Side-chain choices for a nanobody against a bacterial GIY-YIG domain protein

The chemical problem on this bacterial GIY-YIG domain-containing protein is that greasy and polar groups sit side by side. The site combines nonpolar strand and helix surfaces with exposed backbone and several glutamates, so a binder has to bury hydrocarbon while replacing the hydrogen bonds that polar groups would otherwise make to water.

Target sequence: MTQRNDPQSWYVYILQCSDRSLYTGIAKDLEKRVAQHNSGTGAKYTRGRTPVELVFVEGMRCHGDALRRECQIKRMSLAQKRKIIEAATF

Starting nanobody (VHH): EVQLVESGGGLVQPGGSLTLSCAASGSTSSPRSMAWYRQAPGKKRELVAGIYGRSIIVTMDSVKGRFTISRDNAKNSVYLQMNSLRAEDTAVYYCAAEVIFGGITYYWGQGTLVTVSS

Predicted starting complex, target first:
Amino acid sequence: MTQRNDPQSWYVYILQCSDRSLYTGIAKDLEKRVAQHNSGTGAKYTRGRTPVELVFVEGMRCHGDALRRECQIKRMSLAQKRKIIEAATF
Amino acid sequence: EVQLVESGGGLVQPGGSLTLSCAASGSTSSPRSMAWYRQAPGKKRELVAGIYGRSIIVTMDSVKGRFTISRDNAKNSVYLQMNSLRAEDTAVYYCAAEVIFGGITYYWGQGTLVTVSS
Repeated sequence: MTQRNDPQSWYVYILQCSDRSLYTGIAKDLEKRVAQHNSGTGAKYTRGRTPVELVFVEGMRCHGDALRRECQIKRMSLAQKRKIIEAATF
Repeated sequence: EVQLVESGGGLVQPGGSLTLSCAASGSTSSPRSMAWYRQAPGKKRELVAGIYGRSIIVTMDSVKGRFTISRDNAKNSVYLQMNSLRAEDTAVYYCAAEVIFGGITYYWGQGTLVTVSS
């Protein structure tokens, strides 16, 4: 059960892989997708780089917004990705 | 450097409850996320539940409805309320905190053992 309080249906996320590299993805069911990455049934990139750690999550209202945000993040340098993670207030 | 101290583990019967606590201390600013992971013997470490940024809570499907993560920002602490415990929940539970010091640094506690057995 998710404790998010609006009708978000998609998520953009970043994983830190076992080799410290960062993987960006989107998911409708974030919990299932993270489990797939760790079990080796996720993306080709994360296979062999398990375990992974979830380091960033951002909720999106629709699939299209998630795709656009994923594209933006994938174009970022490592330093820029660190800045968006740092800016997320805890 | 951040130090994480877990507490609250122990032996409990199936159907029972435990509350795990994790306090972060050290010379650091507030973490960007805090999470509970667990590792059973012979298995890889897996995420259980986490709080990311201000308000996003992720709880993995295997424990959804039974485990609840919560936080106390004034104490830099997170808690994991575990209800309806099952044998498959037996594991060492680790607190993790994500801190940014130019790079992404993930700090881990020493772990606290939870054993669910009759």

All structures and outcomes here are computed rather than measured, and real binding may differ. Numbering runs sequentially along each chain, with no antibody scheme applied. Each variant is built on and compared with the parent sequence, meaning the best design up to that point.

1. Y52F removes the hydroxyl from a CDR2 tyrosine that rests against target L54 and V57. The substitution makes predicted binding weaker. The variant cannot be placed reliably on the target, so there are no contacts to explain the loss, although the chemistry points to some role for the hydroxyl.

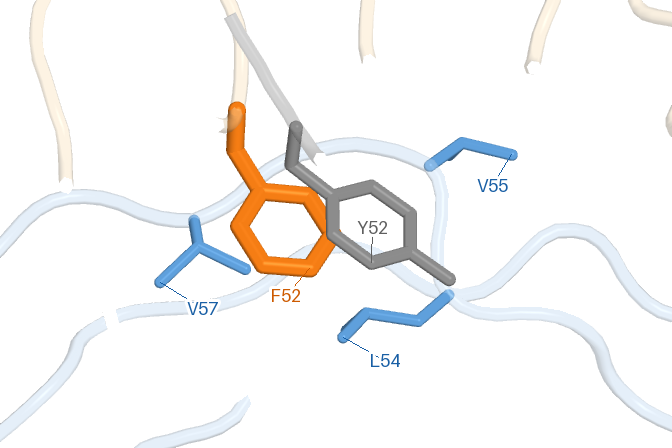
Y52F beside target L54, V55 and V57, with the old side chain in gray, the new one in orange and target residues in blue. The close-ups each come from a single predicted structure, whose polar contacts are dashed; some don't hold up in repeat predictions, and the text doesn't count them.

2. I56M+V58L changes two CDR2 residues, with I56 lying against target V57 and E58, and V58 against target E31 and L54. Here is the call: predicted binding is down. No trustworthy complex emerges. Both substitutions give up compact, beta-branched side chains, which may spoil the fit, but their effects cannot be separated.

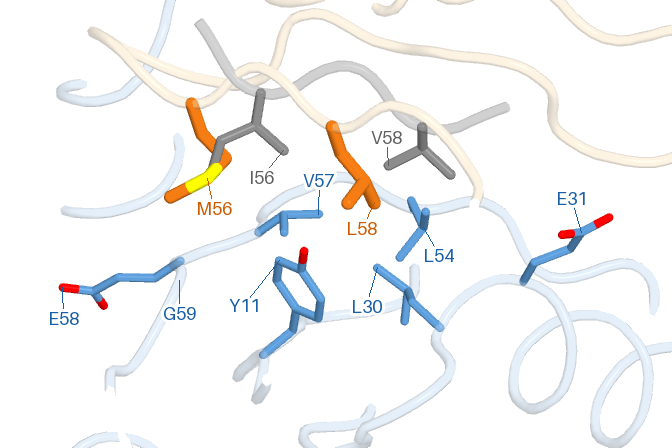
I56M+V58L with target residues including E31, L54, V57 and E58.

3. R32K+S33N alters CDR1. R32 contacts target I85 and E86 and hydrogen bonds to the backbone of E86 and A88, while S33 only grazes target F90. With this pair, the complex is expected to form less readily. Its geometry is uncertain. Lysine may be unable to reproduce arginine's spread of hydrogen bonds, though the asparagine could also be responsible.

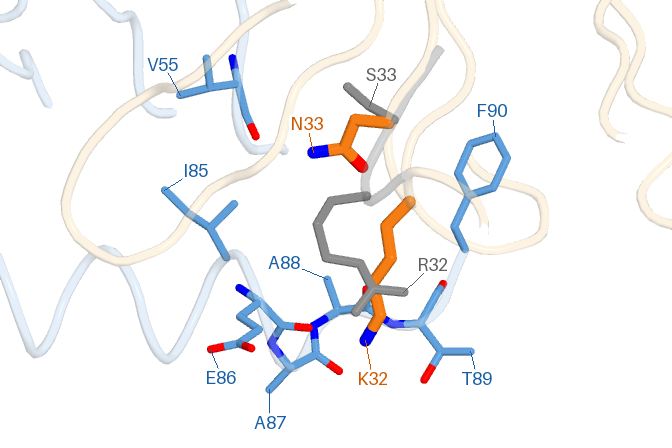
R32K+S33N overlaid on the parent's pose, near target I85, E86, A88 and F90.

4. S33V on its own puts a branched, nonpolar side chain where CDR1 serine skims target F90. This makes modelled binding weaker. With no dependable placement for the variant, the reason stays open.

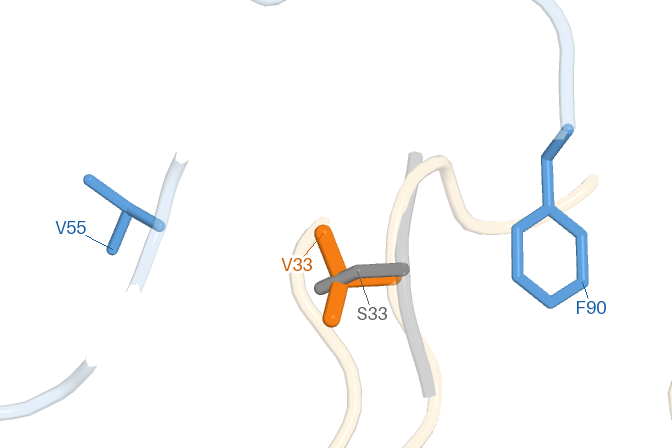
S33V overlaid on the parent's pose, beside target V55 and F90.

5. P31L replaces a CDR1 proline that hardly reaches target F90. The call is that predicted binding is up by a large margin. L31 now sits firmly against that phenylalanine, the target's last residue. The longer side chain probably buries more of the ring, and removing proline may also let the loop adjust. P31L joins the parent sequence.

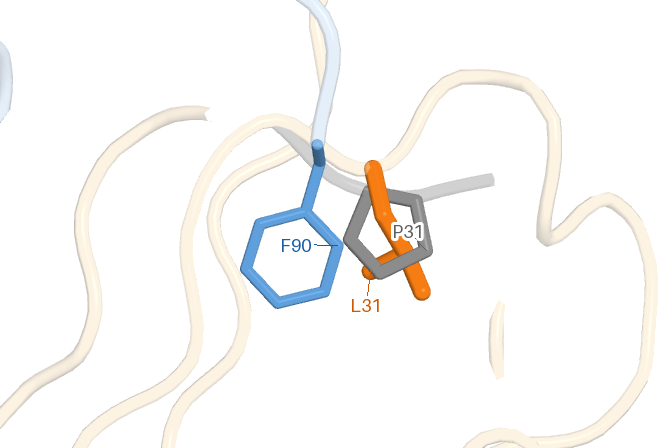
P31L next to target F90.

6. S33V+Y52F changes both the serine at the edge of target F90 and the tyrosine over target L54 and V57. In the prediction, the complex forms far less readily. F52 keeps those two contacts, and V33 only brushes target V55 and F90. Binder V58 trades target E31 for L30, while binder R32 loses target I85 and binder M60 loses target V34. That pattern suggests a less favorable seating of the whole nanobody.

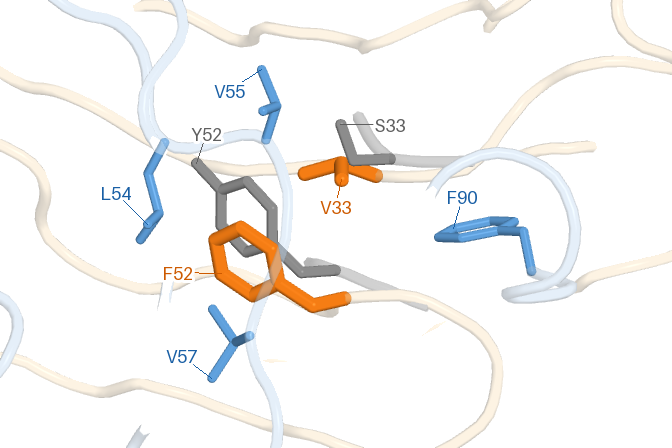
S33V+Y52F with target L54, V55, V57 and F90.

7. Y52F+E98L pairs the same tyrosine substitution with one in CDR3, where E98 leans on target V55. Together they leave predicted binding about the same. Both new residues keep their predecessors' partners, while contacts elsewhere are reshuffled, including an unfavorable approach of binder E46 to target E31. Leucine might be offsetting a cost of Y52F, but neither is tested alone in this background. The parent sequence stays as it is.

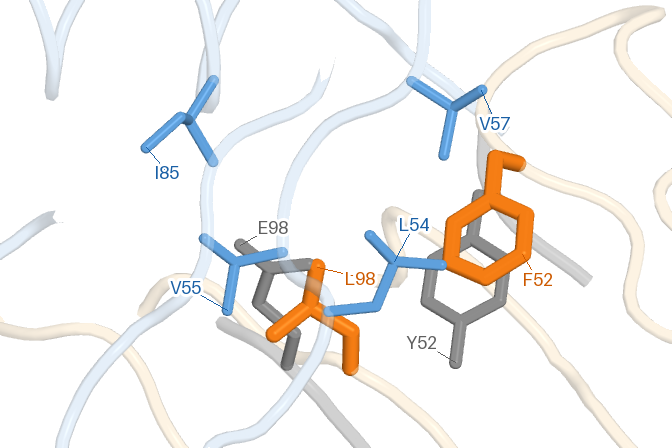
Y52F+E98L with target L54, V55, V57 and I85.

8. I100K puts a positive charge in CDR3, where isoleucine touches I85 and E86 on a target helix. Upon this substitution, the complex is predicted to form more readily. K100 lies along target E86 and leaves I85. Elsewhere, binder R32 swaps target I85 for A88, binder L47 meets target L54, and binder R45 gains a backbone hydrogen bond with target N38. Lysine plausibly suits its acidic neighbor, although no salt bridge is modelled. I100K is carried forward with P31L.

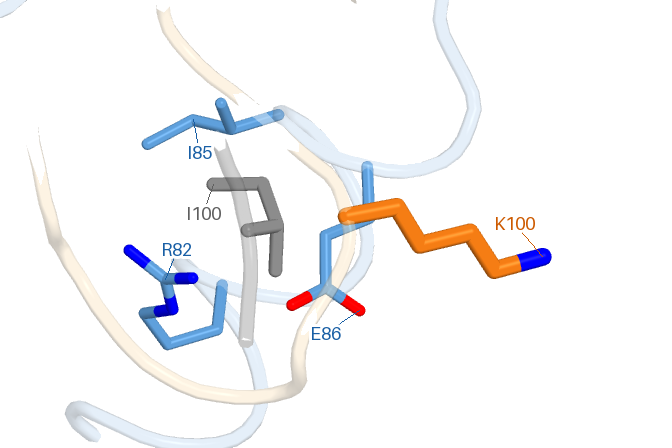
I100K near target R82, I85 and E86.

9. Y52F is now made in the updated parent, where Y52 both covers target L54 and V57 and hydrogen bonds to the L54 backbone. It makes computed binding weaker. Phenylalanine retains the nonpolar contacts but cannot supply the hydrogen bond, the likely cost here. That bond is not seen in the starting design, so it may not be the whole explanation for variant 1.

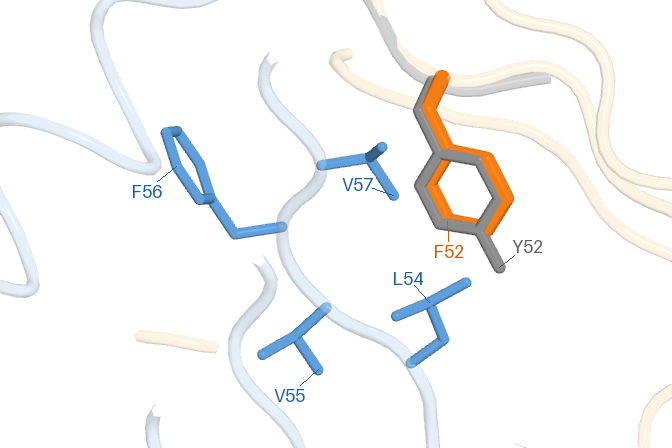
Y52F along target L54, V55, F56 and V57.

10. Y52P+G102R replaces that same tyrosine along with a CDR3 glycine in faint contact with target E86. The predicted call: binding is sharply down. No reliable bound arrangement is found. Proline removes both ring and hydroxyl, and arginine may crowd a loop that needs glycine's flexibility, so either could be to blame.

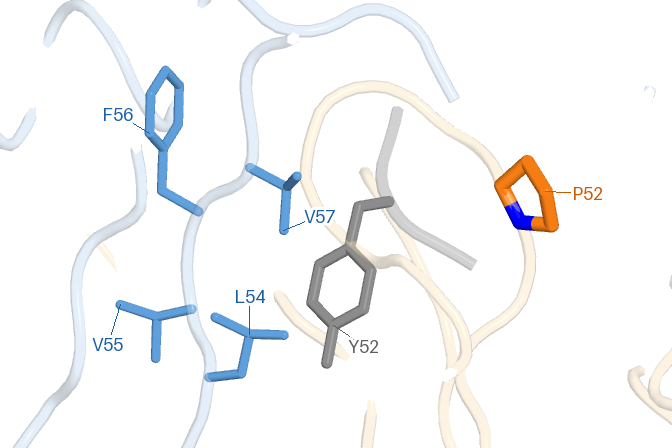
Y52P overlaid on the parent's pose, along target L54 to V57.

11. K100N exchanges the CDR3 lysine lying along target E86 for a shorter, neutral amide. With asparagine there, the complex is expected to form less readily. N100 touches target I85 and E86, as isoleucine did, and binder R54 loses its packing against target T89. Both neutral residues trail lysine despite reaching I85, which suggests that charge matters more here than that contact.

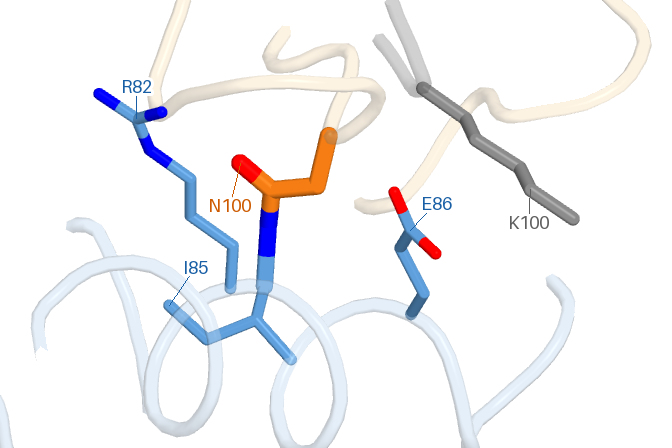
K100N near target R82, I85 and E86.

12. R54E+I104L reverses a CDR2 charge and moves a branch point in CDR3. R54 rests on target T89 and shares a backbone-to-backbone hydrogen bond with it, while I104 nestles among target Q16, L22 and R82. The pair makes predicted binding much weaker. The structure is too uncertain to interpret. An added acid may be unwelcome at this glutamate-rich site, or leucine may fit poorly.

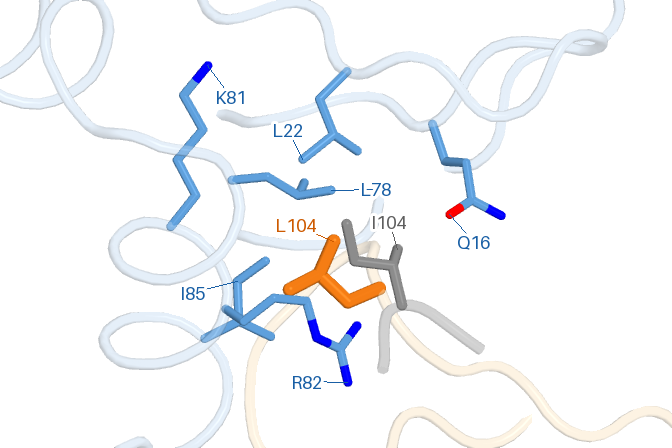
I104L overlaid on the parent's pose, among target residues including Q16, L22, R82 and I85.

13. S33V+E98L makes two positions nonpolar: the CDR1 serine just reaching target F90 and the CDR3 glutamate against target V55. Here the call is that modelled binding is up. L98 stays on target V55, and V33 lightly touches target V55 and F90. Hydrogen bonds involving backbone appear between binder K44 and target T50 and between binder F101 and target E86. Some contacts go, including that of binder K100 with target E86. Leucine probably suits a valine neighbor better than a carboxylate does. Since S33V alone hurt in an earlier background, E98L is the tempting explanation, but it is never isolated and the two may cooperate. Both enter the parent sequence.

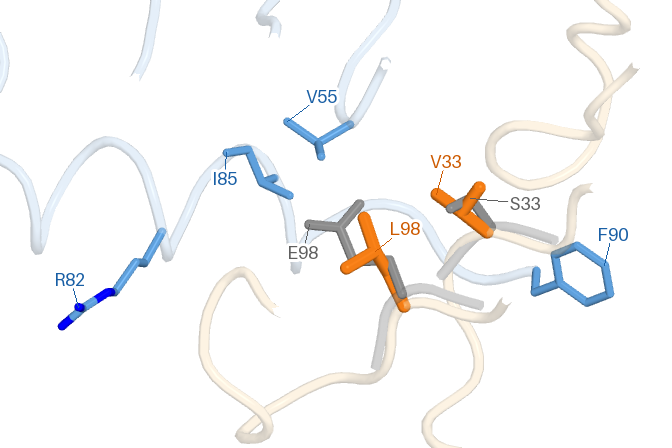
S33V+E98L with target V55, R82, I85 and F90.

14. I104M puts a flexible, unbranched chain where CDR3 isoleucine now contacts target L22, V55, R82 and I85 and makes a backbone hydrogen bond with Q16. It makes predicted binding far weaker. M104 keeps all of these except L22. Binder G103 also loses its hydrogen bond to target E86, and binder Y106 comes off target E53. Isoleucine's shape seems both to fill this hollow and to position the surrounding loop.

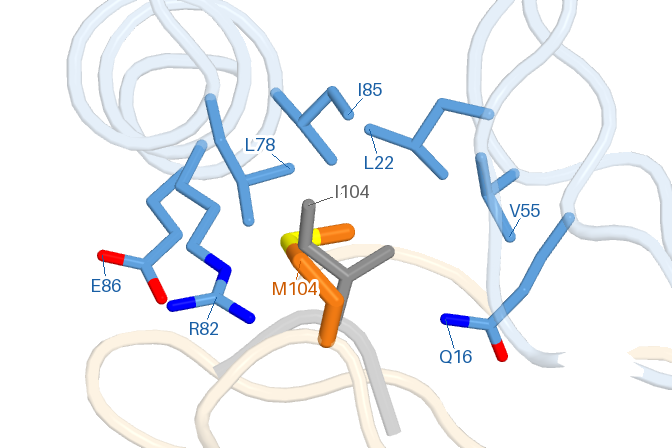
I104M among target residues including Q16, L22, V55, R82 and I85.

15. T59Y installs an aromatic ring at a CDR2 position that scarcely meets target E31. The call for this one: expected binding is down steeply. Y59 gains a backbone hydrogen bond with E31, but its neighbor M60 loses contact with E31, V34 and A35 on the target helix. The new bond apparently cannot pay for dislodging the methionine.

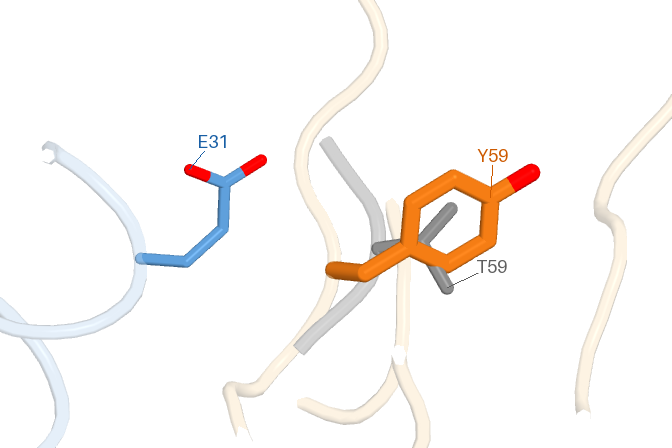
T59Y beside target E31.

16. R32F+S55Q changes CDR1 and CDR2. R32 lies against target E86 and A88 and hydrogen bonds to their backbones, while S55 touches target T2. After these substitutions, the complex is predicted to form much less readily. It has no well-defined arrangement. A phenylalanine side chain cannot donate arginine's hydrogen bonds, a reading consistent with variant 3, but a second substitution clouds both comparisons.

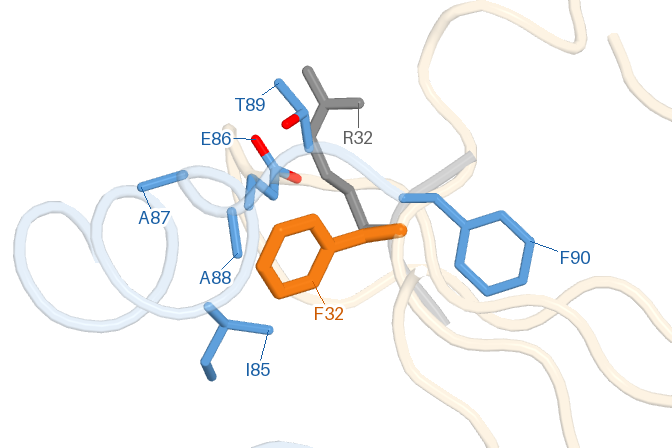
R32F overlaid on the parent's pose, along target I85 to F90.

17. G53Y+T59H adds bulk in CDR2, where G53 is just within reach of target A88, T89 and F90, and T59 grazes target E31. This makes computed binding far weaker. Y53 presses against target A88 and T89, while H59 remains peripheral. Despite some gains elsewhere, binder L31 and M34 both lose target F90, and binder D61 nears the like-charged target E31. The tyrosine may push the target's tail out of place, though histidine could contribute to the loss.

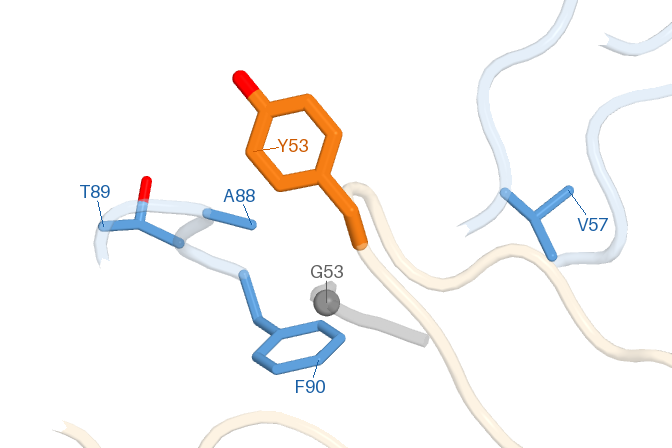
G53Y with target V57, A88, T89 and F90.

The best design overall is variant 13, which carries P31L+S33V+E98L+I100K. It has a confidently modelled interface and is predicted to bind far better than the start.

Final sequence: EVQLVESGGGLVQPGGSLTLSCAASGSTSSLRVMAWYRQAPGKKRELVAGIYGRSIIVTMDSVKGRFTISRDNAKNSVYLQMNSLRAEDTAVYYCAALVKFGGITYYWGQGTLVTVSS

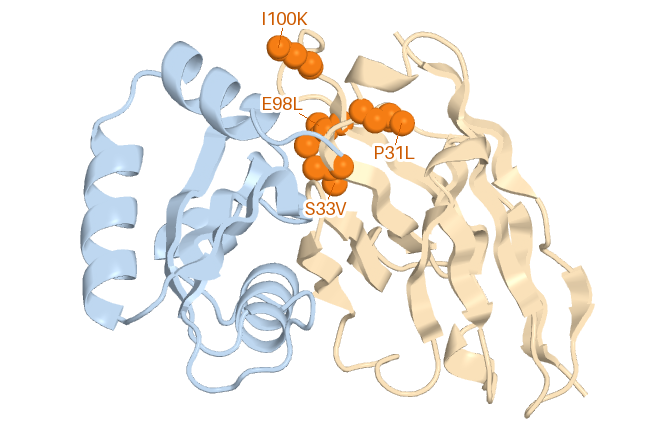
The final complex, with the target in pale blue, the binder in pale orange and side chains that differ from the start as orange spheres.

So what does this target want? The predictions favor nonpolar cover for target F90, supplied by binder L31, M34 and I51, with R71 alongside. Leucine at binder position 31 gives the only large gain. Along the target strand from E53 to V57, they favor tyrosines at binder positions 37, 52 and 106, which combine ring contact with hydrogen bonds to the target L54 backbone, though only position 52 is tested. Nonpolar residues at binder positions 33 and 98 are favored as a pair near target V55.

Around the target's last helix, the preferred binder residues are isoleucine at 104, lysine at 100 and, less certainly, arginine at 32. The framework contributes as well: M60 covers target V34 and A35, and R45 and K64 form salt bridges with target E53 and E31, respectively.

The predictions argue against removing the hydroxyl from binder Y52, putting methionine at 104, or adding bulky rings at 59 and possibly 53. Judge each substitution across the whole interface, because a new local contact can come at the price of established ones nearby.